The surface that this nanobody covers on its target, a DUF6894 family protein from Methylobacterium, takes in one face of a helix, the loop that follows it and parts of the neighbouring strands. It mixes hydrophobic side chains with charged and polar ones. Every structure and outcome here is a computed prediction, and none comes from an experiment.

Target sequence: MAQRFYVDLSDSENLIRDEEGVDADSLEEILEQAKIVIAEMLLSGKFDYSDGGWQLVIRSENGAVVATIPFVAET

Starting nanobody: QVQLQESGGGSVQAGGSLRLSCVASGSIGYILEMDWYRQAPGKQRELVAGITIPGRIDYGDFVKGRFTISRDNAKNTVYLQMDSLKPEDTAVYYCAAEIKKLFGSTEDYWGHGTQVTVSS

Folding the sequences together gives this model.
Amino acid sequence: MAQRFYVDLSDSENLIRDEEGVDADSLEEILEQAKIVIAEMLLSGKFDYSDGGWQLVIRSENGAVVATIPFVAET
Amino acid sequence: QVQLQESGGGSVQAGGSLRLSCVASGSIGYILEMDWYRQAPGKQRELVAGITIPGRIDYGDFVKGRFTISRDNAKNTVYLQMDSLKPEDTAVYYCAAEIKKLFGSTEDYWGHGTQVTVSS
């Protein structure tokens, strides 16, 4: 059964709240997809991750934060 | 499906001010950049201003400090404050957005436009 997750985009001064949400089969699936989205956003040239602090915040259906994934360059 | 709705256009005397708004609705995902473009009859569409999620701003050369773009991330809204308006600013002003969805590719969306008319 699919679960609903909400994936916010934030830094120290900004919160872009995901009010729609997305269905996924598991938290593992949403974590894997979040990494892909971060990479695509960095490649777009619109996102300056060098300022630091940007992250995706994954919330469960109840609104509780279940994971946080920072925008970081791979080493 | 994404919808962009412009508002705030209208008629004003030269030297006046207008504030345009553009609200994104629907399955909007992450709005990577929102832009204002304008097009006068017989001219090519030109960038007025753009703003990205981190707040990086770009203006068209003709703006010269007269216009200010801003963004309310909580409301998925971008604004264009237009001051010291001139008759040559008369055009249809379009909102555009570059949108990334969590599951999907990056796509561009356009509003229907709002008319701005500046009288001498």
């Amino acid at each position: 059964m699919a679960q609903r997750f909400y994936v916010d985009l934030s830094d120290s001064e900004n919160l872009i709240r995901d009010e729609e949400g997305v269905d996924a089969d598991s938290l593992e699936e949403i974590l894997e997809q979040a990494k892909i989205v971060i990479a695509e956003m960095l490649l777009s040239g619109k996102f300056d991750y060098s300022d630091g602090g940007w992250q995706l915040v994954i919330r469960s259906e109840n609104g509780a934060v279940v994971a946080t994934i920072p925008f970081v360059a791979e080493t | 499906q994404v919808q962009l709705q412009e508002s705030g256009g209208g008629s004003v005397q030269a030297g006046g001010s207008l504030r345009l708004s553009c609200v994104a609705s629907g399955s909007i995902g992450y709005i990577l950049e929102m832009d204002w473009y304008r097009q006068a009859p017989g001219k090519q569409r030109e960038l007025v201003a753009g703003i990205t999620i981190p707040g990086r701003i770009d203006y068209g050369d003709f703006v010269k400090g007269r216009f200010t773009i801003s963004r309310d991330n909580a409301k998925n809204t971008v604004y264009l404050q237009m001051d010291s308006l001139k008759p040559e600013d008369t055009a249809v002003y379009y909102c555009a957005a570059e949108i990334k969805k969590l599951f999907g590719s990056t796509e561009d969306y356009w509003g229907h436009g709002t008319q701005v008319t500046v009288s001498s």

Residues are numbered sequentially along each chain, not by an antibody scheme. Each variant is made from the best design so far, called the parent, and is compared with it.

Binder K101, in CDR3, only grazes target V37. What does K101->G do to binding?

Prediction: The variant is expected to be a weaker binder, and it cannot be placed reliably on the target. So faint a contact hardly explains this. Glycine may make the loop too flexible to hold its neighbours in position.

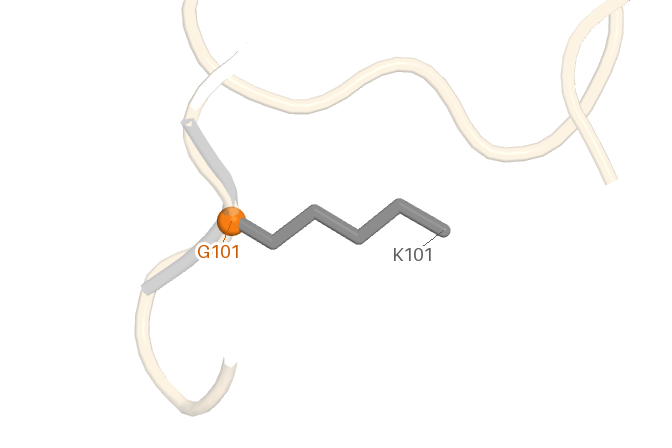
K101->G, with no target residue near enough to draw; in the close-ups the old side chain is gray, the new one orange and target residues blue. Throughout, dashed lines are the polar contacts of just the one model drawn; the text counts only contacts that most of the models share.

In CDR1, binder S27 makes a hydrogen bond to target E20. How does S27->K fare opposite this acid?

Prediction: The edit is predicted to be tolerated, and the parent stays. The lysine rests against E20 without forming a salt bridge, while binder R56 gains a hydrogen bond to the backbone of target G45. The serine's bond appears dispensable.

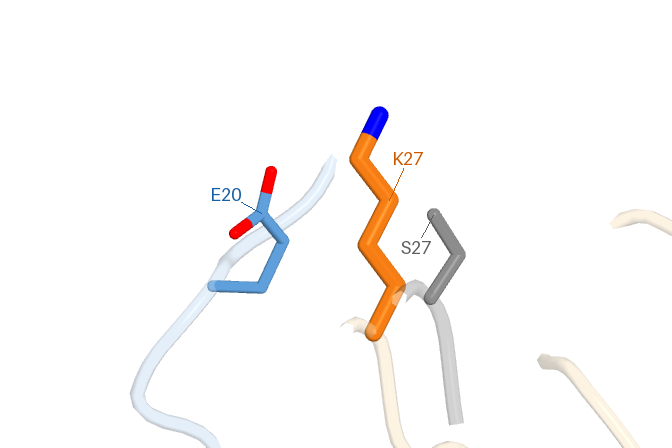
S27->K beside target E20.

Binder L32, also in CDR1, lies against target M41. What follows from L32->D?

Prediction: Predicted affinity is lower, and no dependable binding arrangement emerges. Aspartate is shorter and charged, so it probably gives up water at a cost that a methionine neighbour cannot repay.

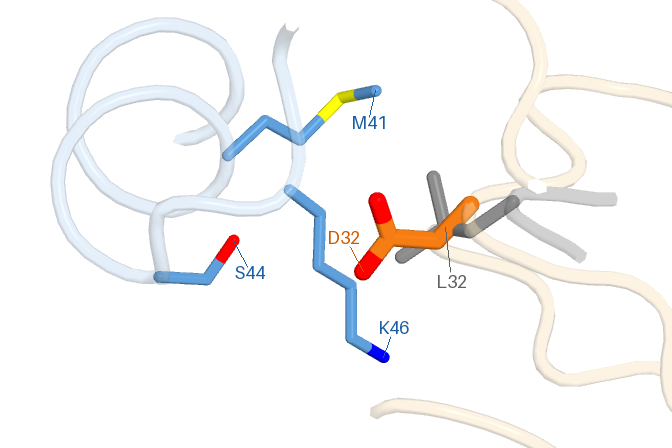
L32->D with target M41, S44 and K46.

Binder T52, in CDR2, touches target K46. What happens with the longer side chain of T52->Q?

Prediction: This edit is predicted to be damaging, leaving the position of the nanobody uncertain. A compact, branched threonine may fit a space beside the target loop that glutamine overfills.

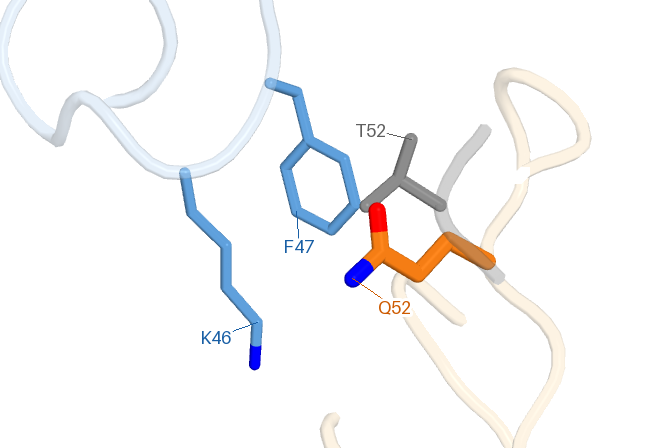
T52->Q near target K46 and F47.

Return to binder L32 and its contact with target M41. How does L32->M compare with the parent?

Prediction: Predicted affinity is about the same, so leucine stays. Methionine keeps the M41 contact and also reaches target F47. Taken with the aspartate result, this suggests that hydrophobic character matters more here than exact shape.

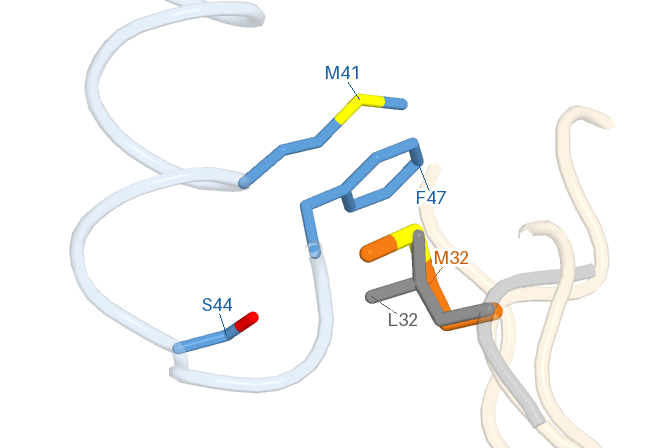
L32->M with target M41, S44 and F47.

Binder Y30, in CDR1, hydrogen-bonds to the backbone of target V7 and nestles among target L9, V37 and L56. What is the effect of a larger ring, Y30->W?

Prediction: Tryptophan is predicted to be tolerated, but it is not adopted. It preserves those interactions and adds packing with target V7 and M41, while binder L102 reaches target A34. However, binder I53 loses target L9 and binder N73 loses target I16, so gains and losses may cancel.

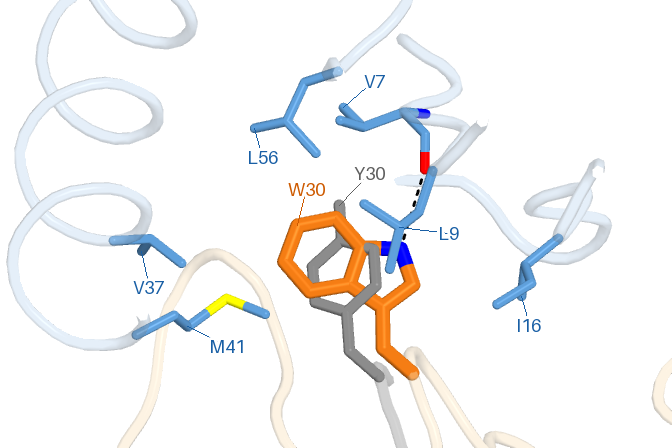
Y30->W among target V7, L9, V37, M41 and L56.

In CDR3, binder L102 contacts target V22, Q33 and V37, and its backbone hydrogen-bonds to Q33. What comes of L102->N?

Prediction: The edit is predicted to diminish binding, and the modelled complex becomes unreliable. Asparagine is near leucine in size, but its polar amide is probably a poor partner for the two valines.

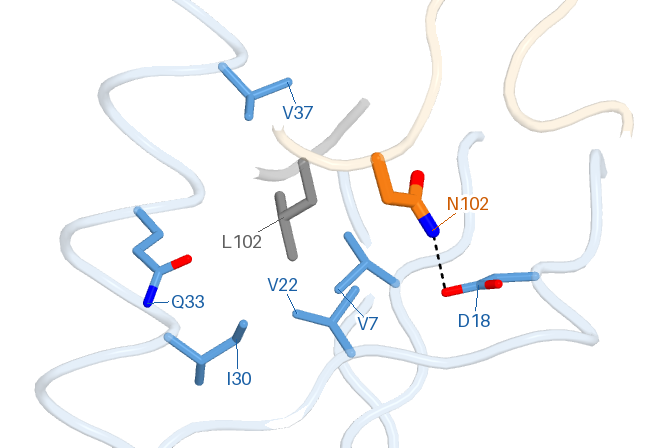
L102->N with target V7, V22, I30, Q33 and V37.

Binder K100 lies along target V37 and forms a salt bridge with E40, while binder F103 sits against target V22, I30 and Q33. What do K100->R and F103->N do together?

Prediction: The pair is predicted to leave binding essentially unchanged, and neither edit is kept. Arginine takes over both roles of the lysine, but asparagine finds no lasting partner. Binder L102 trades target Q33 for V7, binder S27 loses its bond to target E20, and binder R56 gains one to the backbone of target K46. The ring at 103 seems replaceable, although the arginine could be masking a cost.

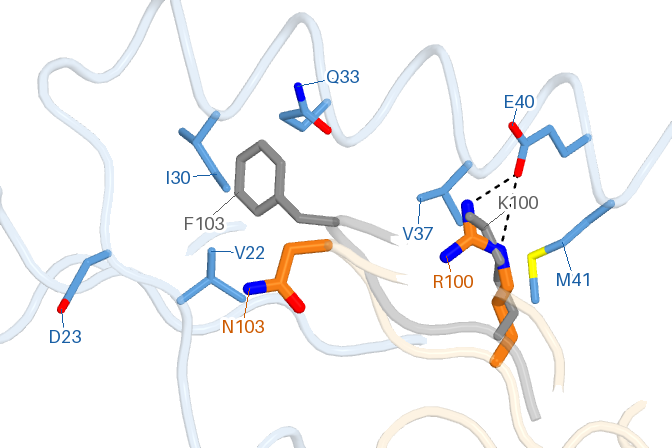
K100->R and F103->N with target V22, I30, Q33, V37 and E40.

Binder I53, in CDR2, meets target L9, I16 and W54, and binder S27 bonds to target E20. What if I53->R is combined with S27->K?

Prediction: A weaker binder is expected, with no trustworthy placement on the target. Since S27->K alone is tolerated in this same parent, suspicion falls on the arginine, which would push a charge into a hydrophobic patch.

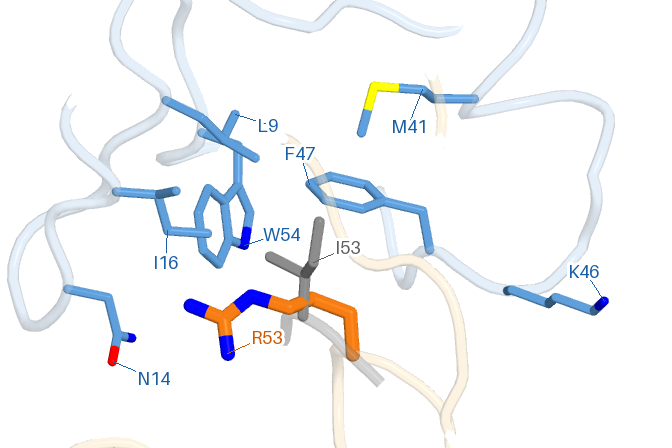
I53->R with target L9, I16, F47 and W54.

Binder D108, in CDR3, has no persistent contact with the target. What does reversing its charge, D108->R, bring about?

Prediction: Predicted affinity hardly moves, and the parent is retained. The arginine comes near the likewise positive target K46, but any repulsion seems too small to matter.

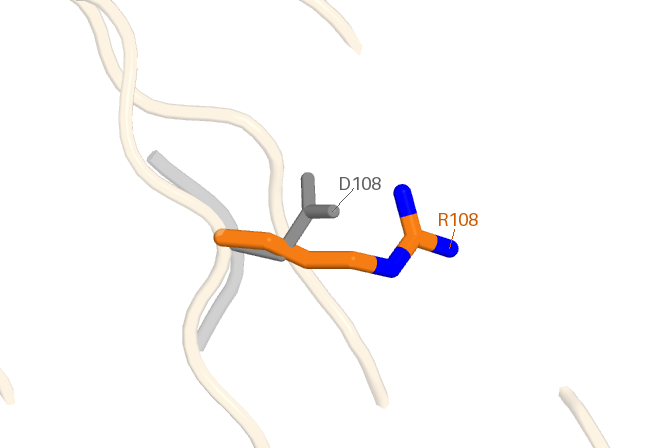
D108->R, with no target residue close enough to be drawn.

The ring of binder F103 rests against target V22, I30 and Q33. How does adding a hydroxyl, F103->Y, play out?

Prediction: The edit is predicted to be advantageous, and this variant becomes the parent. Tyrosine keeps the ring's contacts and adds a hydrogen bond to target E29. That bond is the likely source of the gain, since it comes without sacrificing packing.

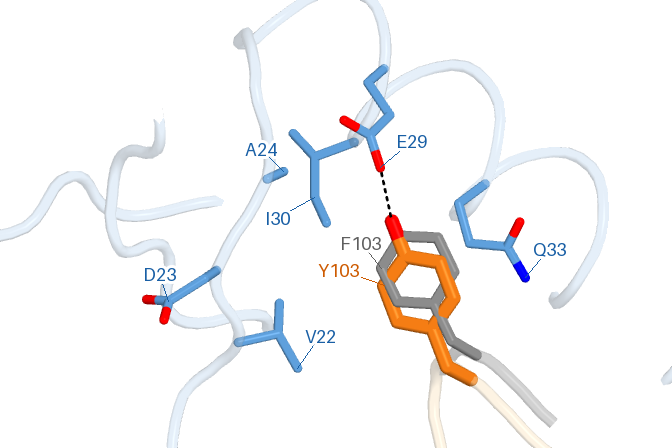
F103->Y with target V22, E29, I30 and Q33.

In this parent, binder I53 touches target L9, I16, F47 and W54. What does a switch to its isomer, I53->L, do?

Prediction: Predicted affinity is much higher, and the leucine is carried forward. It touches the same target residues, and binder L32 gains a contact with target K46. These contacts alone do not explain so large an effect. Leucine branches farther from the backbone and may simply fit the patch more comfortably.

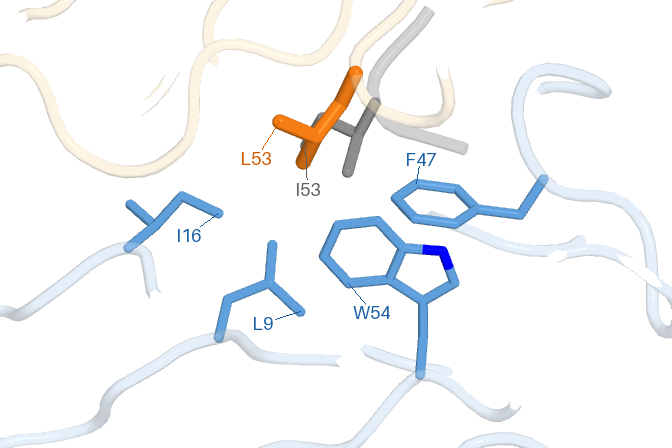
I53->L with target L9, I16, F47 and W54.

Binder P54, in CDR2, lies against target K46, F47 and D51. Binder L102 now contacts target V7, V22, I30, Q33 and V37, with its backbone bonded to Q33. What results from P54->I together with L102->D?

Prediction: The variant is expected to be a far weaker binder, and no credible complex is found. A charge at 102 would face mostly hydrophobic residues, where asparagine already fares poorly. Losing proline could also reshape CDR2, and the two effects cannot be separated.

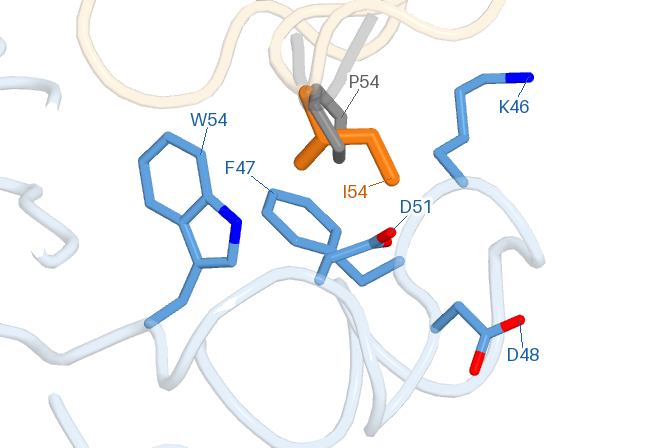
P54->I, with the variant laid onto the parent's pose, near target K46, F47, D48, D51 and W54.

Binder L32 now touches target M41, K46 and F47. What is the consequence of removing its side chain with L32->G?

Prediction: The edit is predicted to diminish binding sharply. Glycine loses M41 and only brushes K46 and F47. Binder T52 and P54 lose target K46, and binder L53 loses target F47. New contacts, from binder I31 and L53 to target Y49 and from binder E98 to target K46, evidently fall short. Leucine probably fills a space that helps seat the target loop against CDR2.

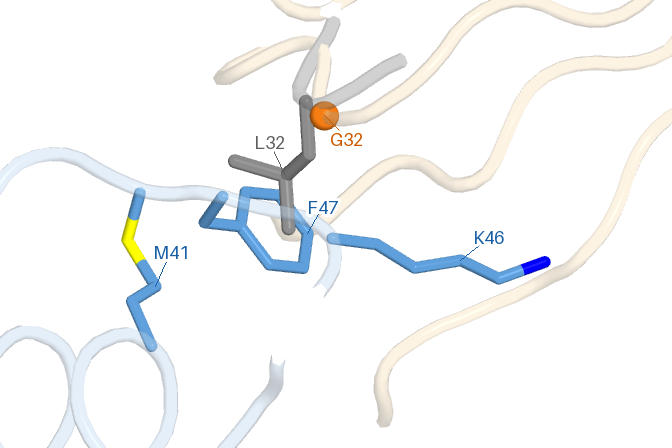
L32->G with target M41, K46 and F47.

Binder Y103 contacts target V22 and Q33 and hydrogen-bonds to E29. How does another hydrogen-bond donor, Y103->Q, perform?

Prediction: Predicted affinity is lower. Glutamine still touches V22, but it bonds to Q33 instead of E29. The backbone of binder L102 loses its own bond to Q33, and binder L32 and P54 lose target K46. Giving up the link to E29 plausibly accounts for part of the drop.

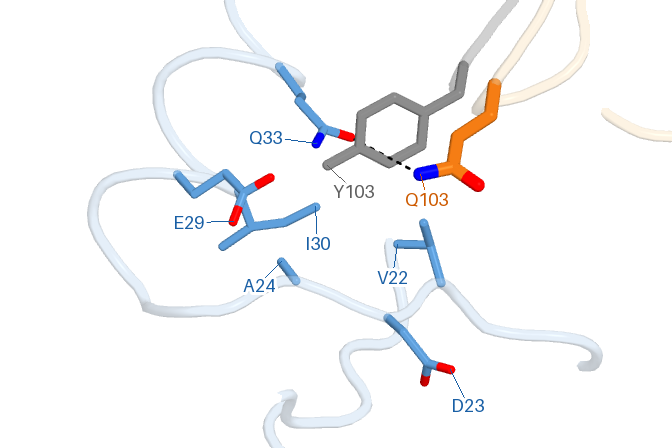
Y103->Q with target V22, E29 and Q33.

Binder L102 sits among target V7, V22, I30, Q33 and V37, whereas binder T106, also in CDR3, has no regular partner. What do L102->M and T106->I do as a pair?

Prediction: They are predicted to boost binding, and both pass into the new parent. Methionine keeps the leucine's contacts, including the backbone bond to Q33, and adds target A34. Isoleucine only skims target E40 and S44. The flexible methionine may fill its site more completely, but neither edit is tested alone, so the credit belongs to the pair.

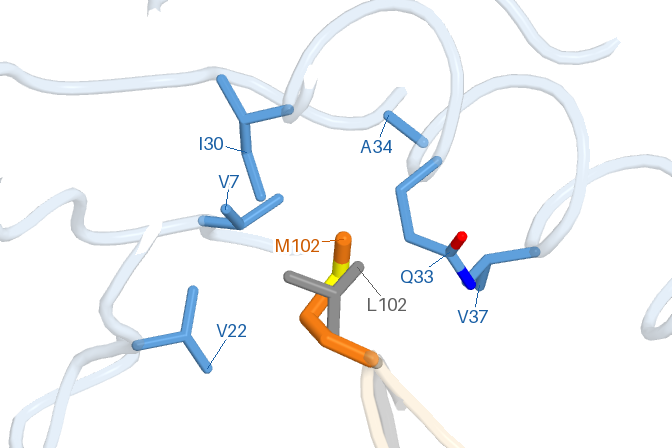
L102->M with target V7, V22, I30, Q33, A34 and V37.

Binder D58, in CDR2, does not consistently touch the target. What does the charge reversal D58->K mean for binding?

Prediction: The edit is predicted to be neutral and is not retained. Lysine finds no partner either, so this position probably lies too far from the target for its charge to count.

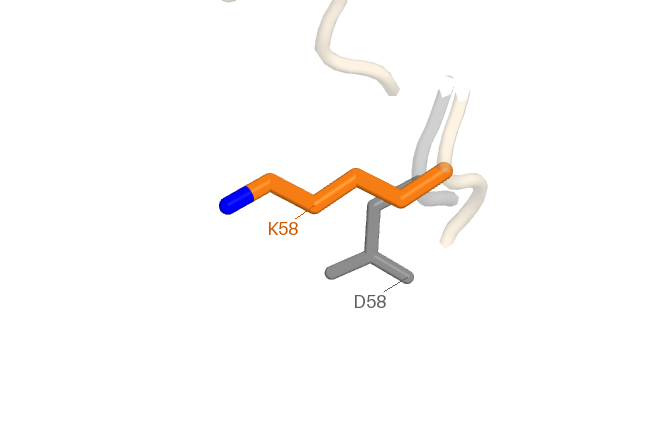
D58->K, with no target residue within drawing range.

In the present parent, binder Y103 hydrogen-bonds to target E29 and leans on Q33. What happens with Y103->R?

Prediction: Predicted affinity is comparable, and tyrosine stays. Arginine forms a salt bridge with E29, bonds to the backbone of target D23 and touches target V22, while binder M102 loses target I30. A ring is apparently optional when another side chain engages E29 well.

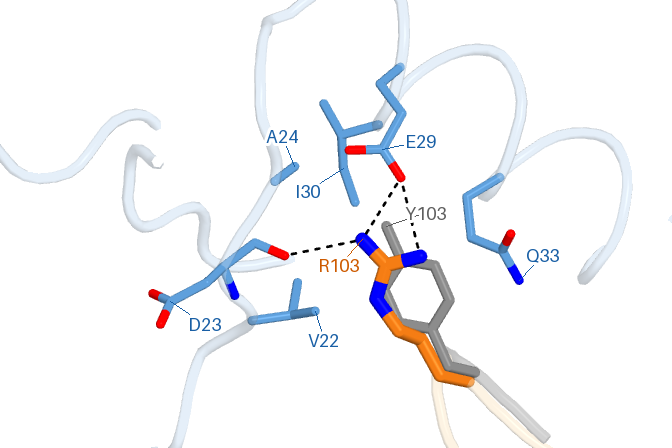
Y103->R with target V22, D23, E29 and Q33.

Starting again from binder Y103, with its bond to target E29 and its contact with Q33, what does Y103->W do?

Prediction: Tryptophan is predicted to be damaging. It bonds to the backbone of target D23 and lies against E29 and Q33, but it makes no hydrogen bond to E29. Binder T52 loses target K46, and binder M102 loses target A34. As with glutamine, the missing polar link is a likely cause, and the bulkier ring may also nudge its neighbours.

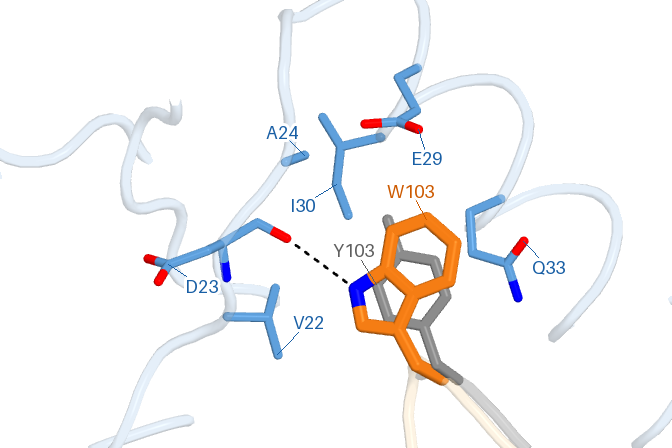
Y103->W with target V22, D23, E29 and Q33.

The best design overall carries I53->L, L102->M, F103->Y and T106->I. It is expected to be a much stronger binder than the starting nanobody, and its interface is modelled with confidence.

Final nanobody: QVQLQESGGGSVQAGGSLRLSCVASGSIGYILEMDWYRQAPGKQRELVAGITLPGRIDYGDFVKGRFTISRDNAKNTVYLQMDSLKPEDTAVYYCAAEIKKMYGSIEDYWGHGTQVTVSS

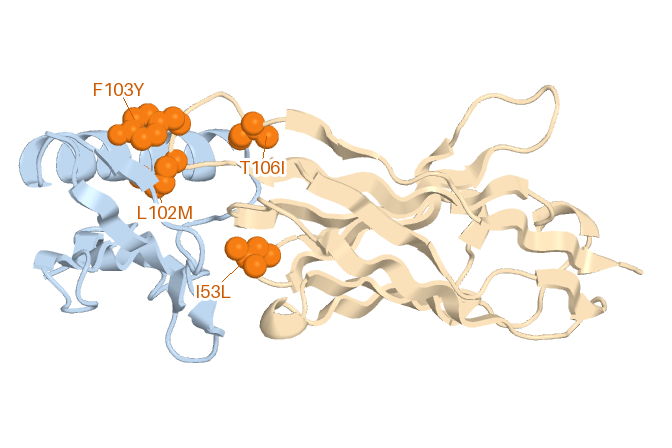
The whole final complex, with the target pale blue, the binder pale orange and the side chains that differ from the start as orange spheres.

The predictions favor a binder that covers this target's hydrophobic patches with well-fitted side chains. Binder 53 does best as leucine, against target L9, I16, F47 and W54. Binder 32 needs leucine or methionine beside target M41, and binder 30 accepts tyrosine or tryptophan, bonded to the backbone of target V7. Binder 102 calls for a hydrophobic chain among target V7, V22, I30 and V37, with the best result coming from methionine paired with isoleucine at 106.

Around these patches, the predictions favor tyrosine or arginine at binder 103 to engage target E29. The best design also keeps salt bridges from binder K100 to target E40, from binder E33 and E98 to target K46, and from binder R56 to target D48, although their individual worth is untested. The choices to avoid are polar or charged side chains at binder 32, 53 and 102, glycine at 32 or 101, glutamine at 52, and glutamine or tryptophan at 103. Adding positive charge at binder 27, 58 or 108 brings no predicted benefit.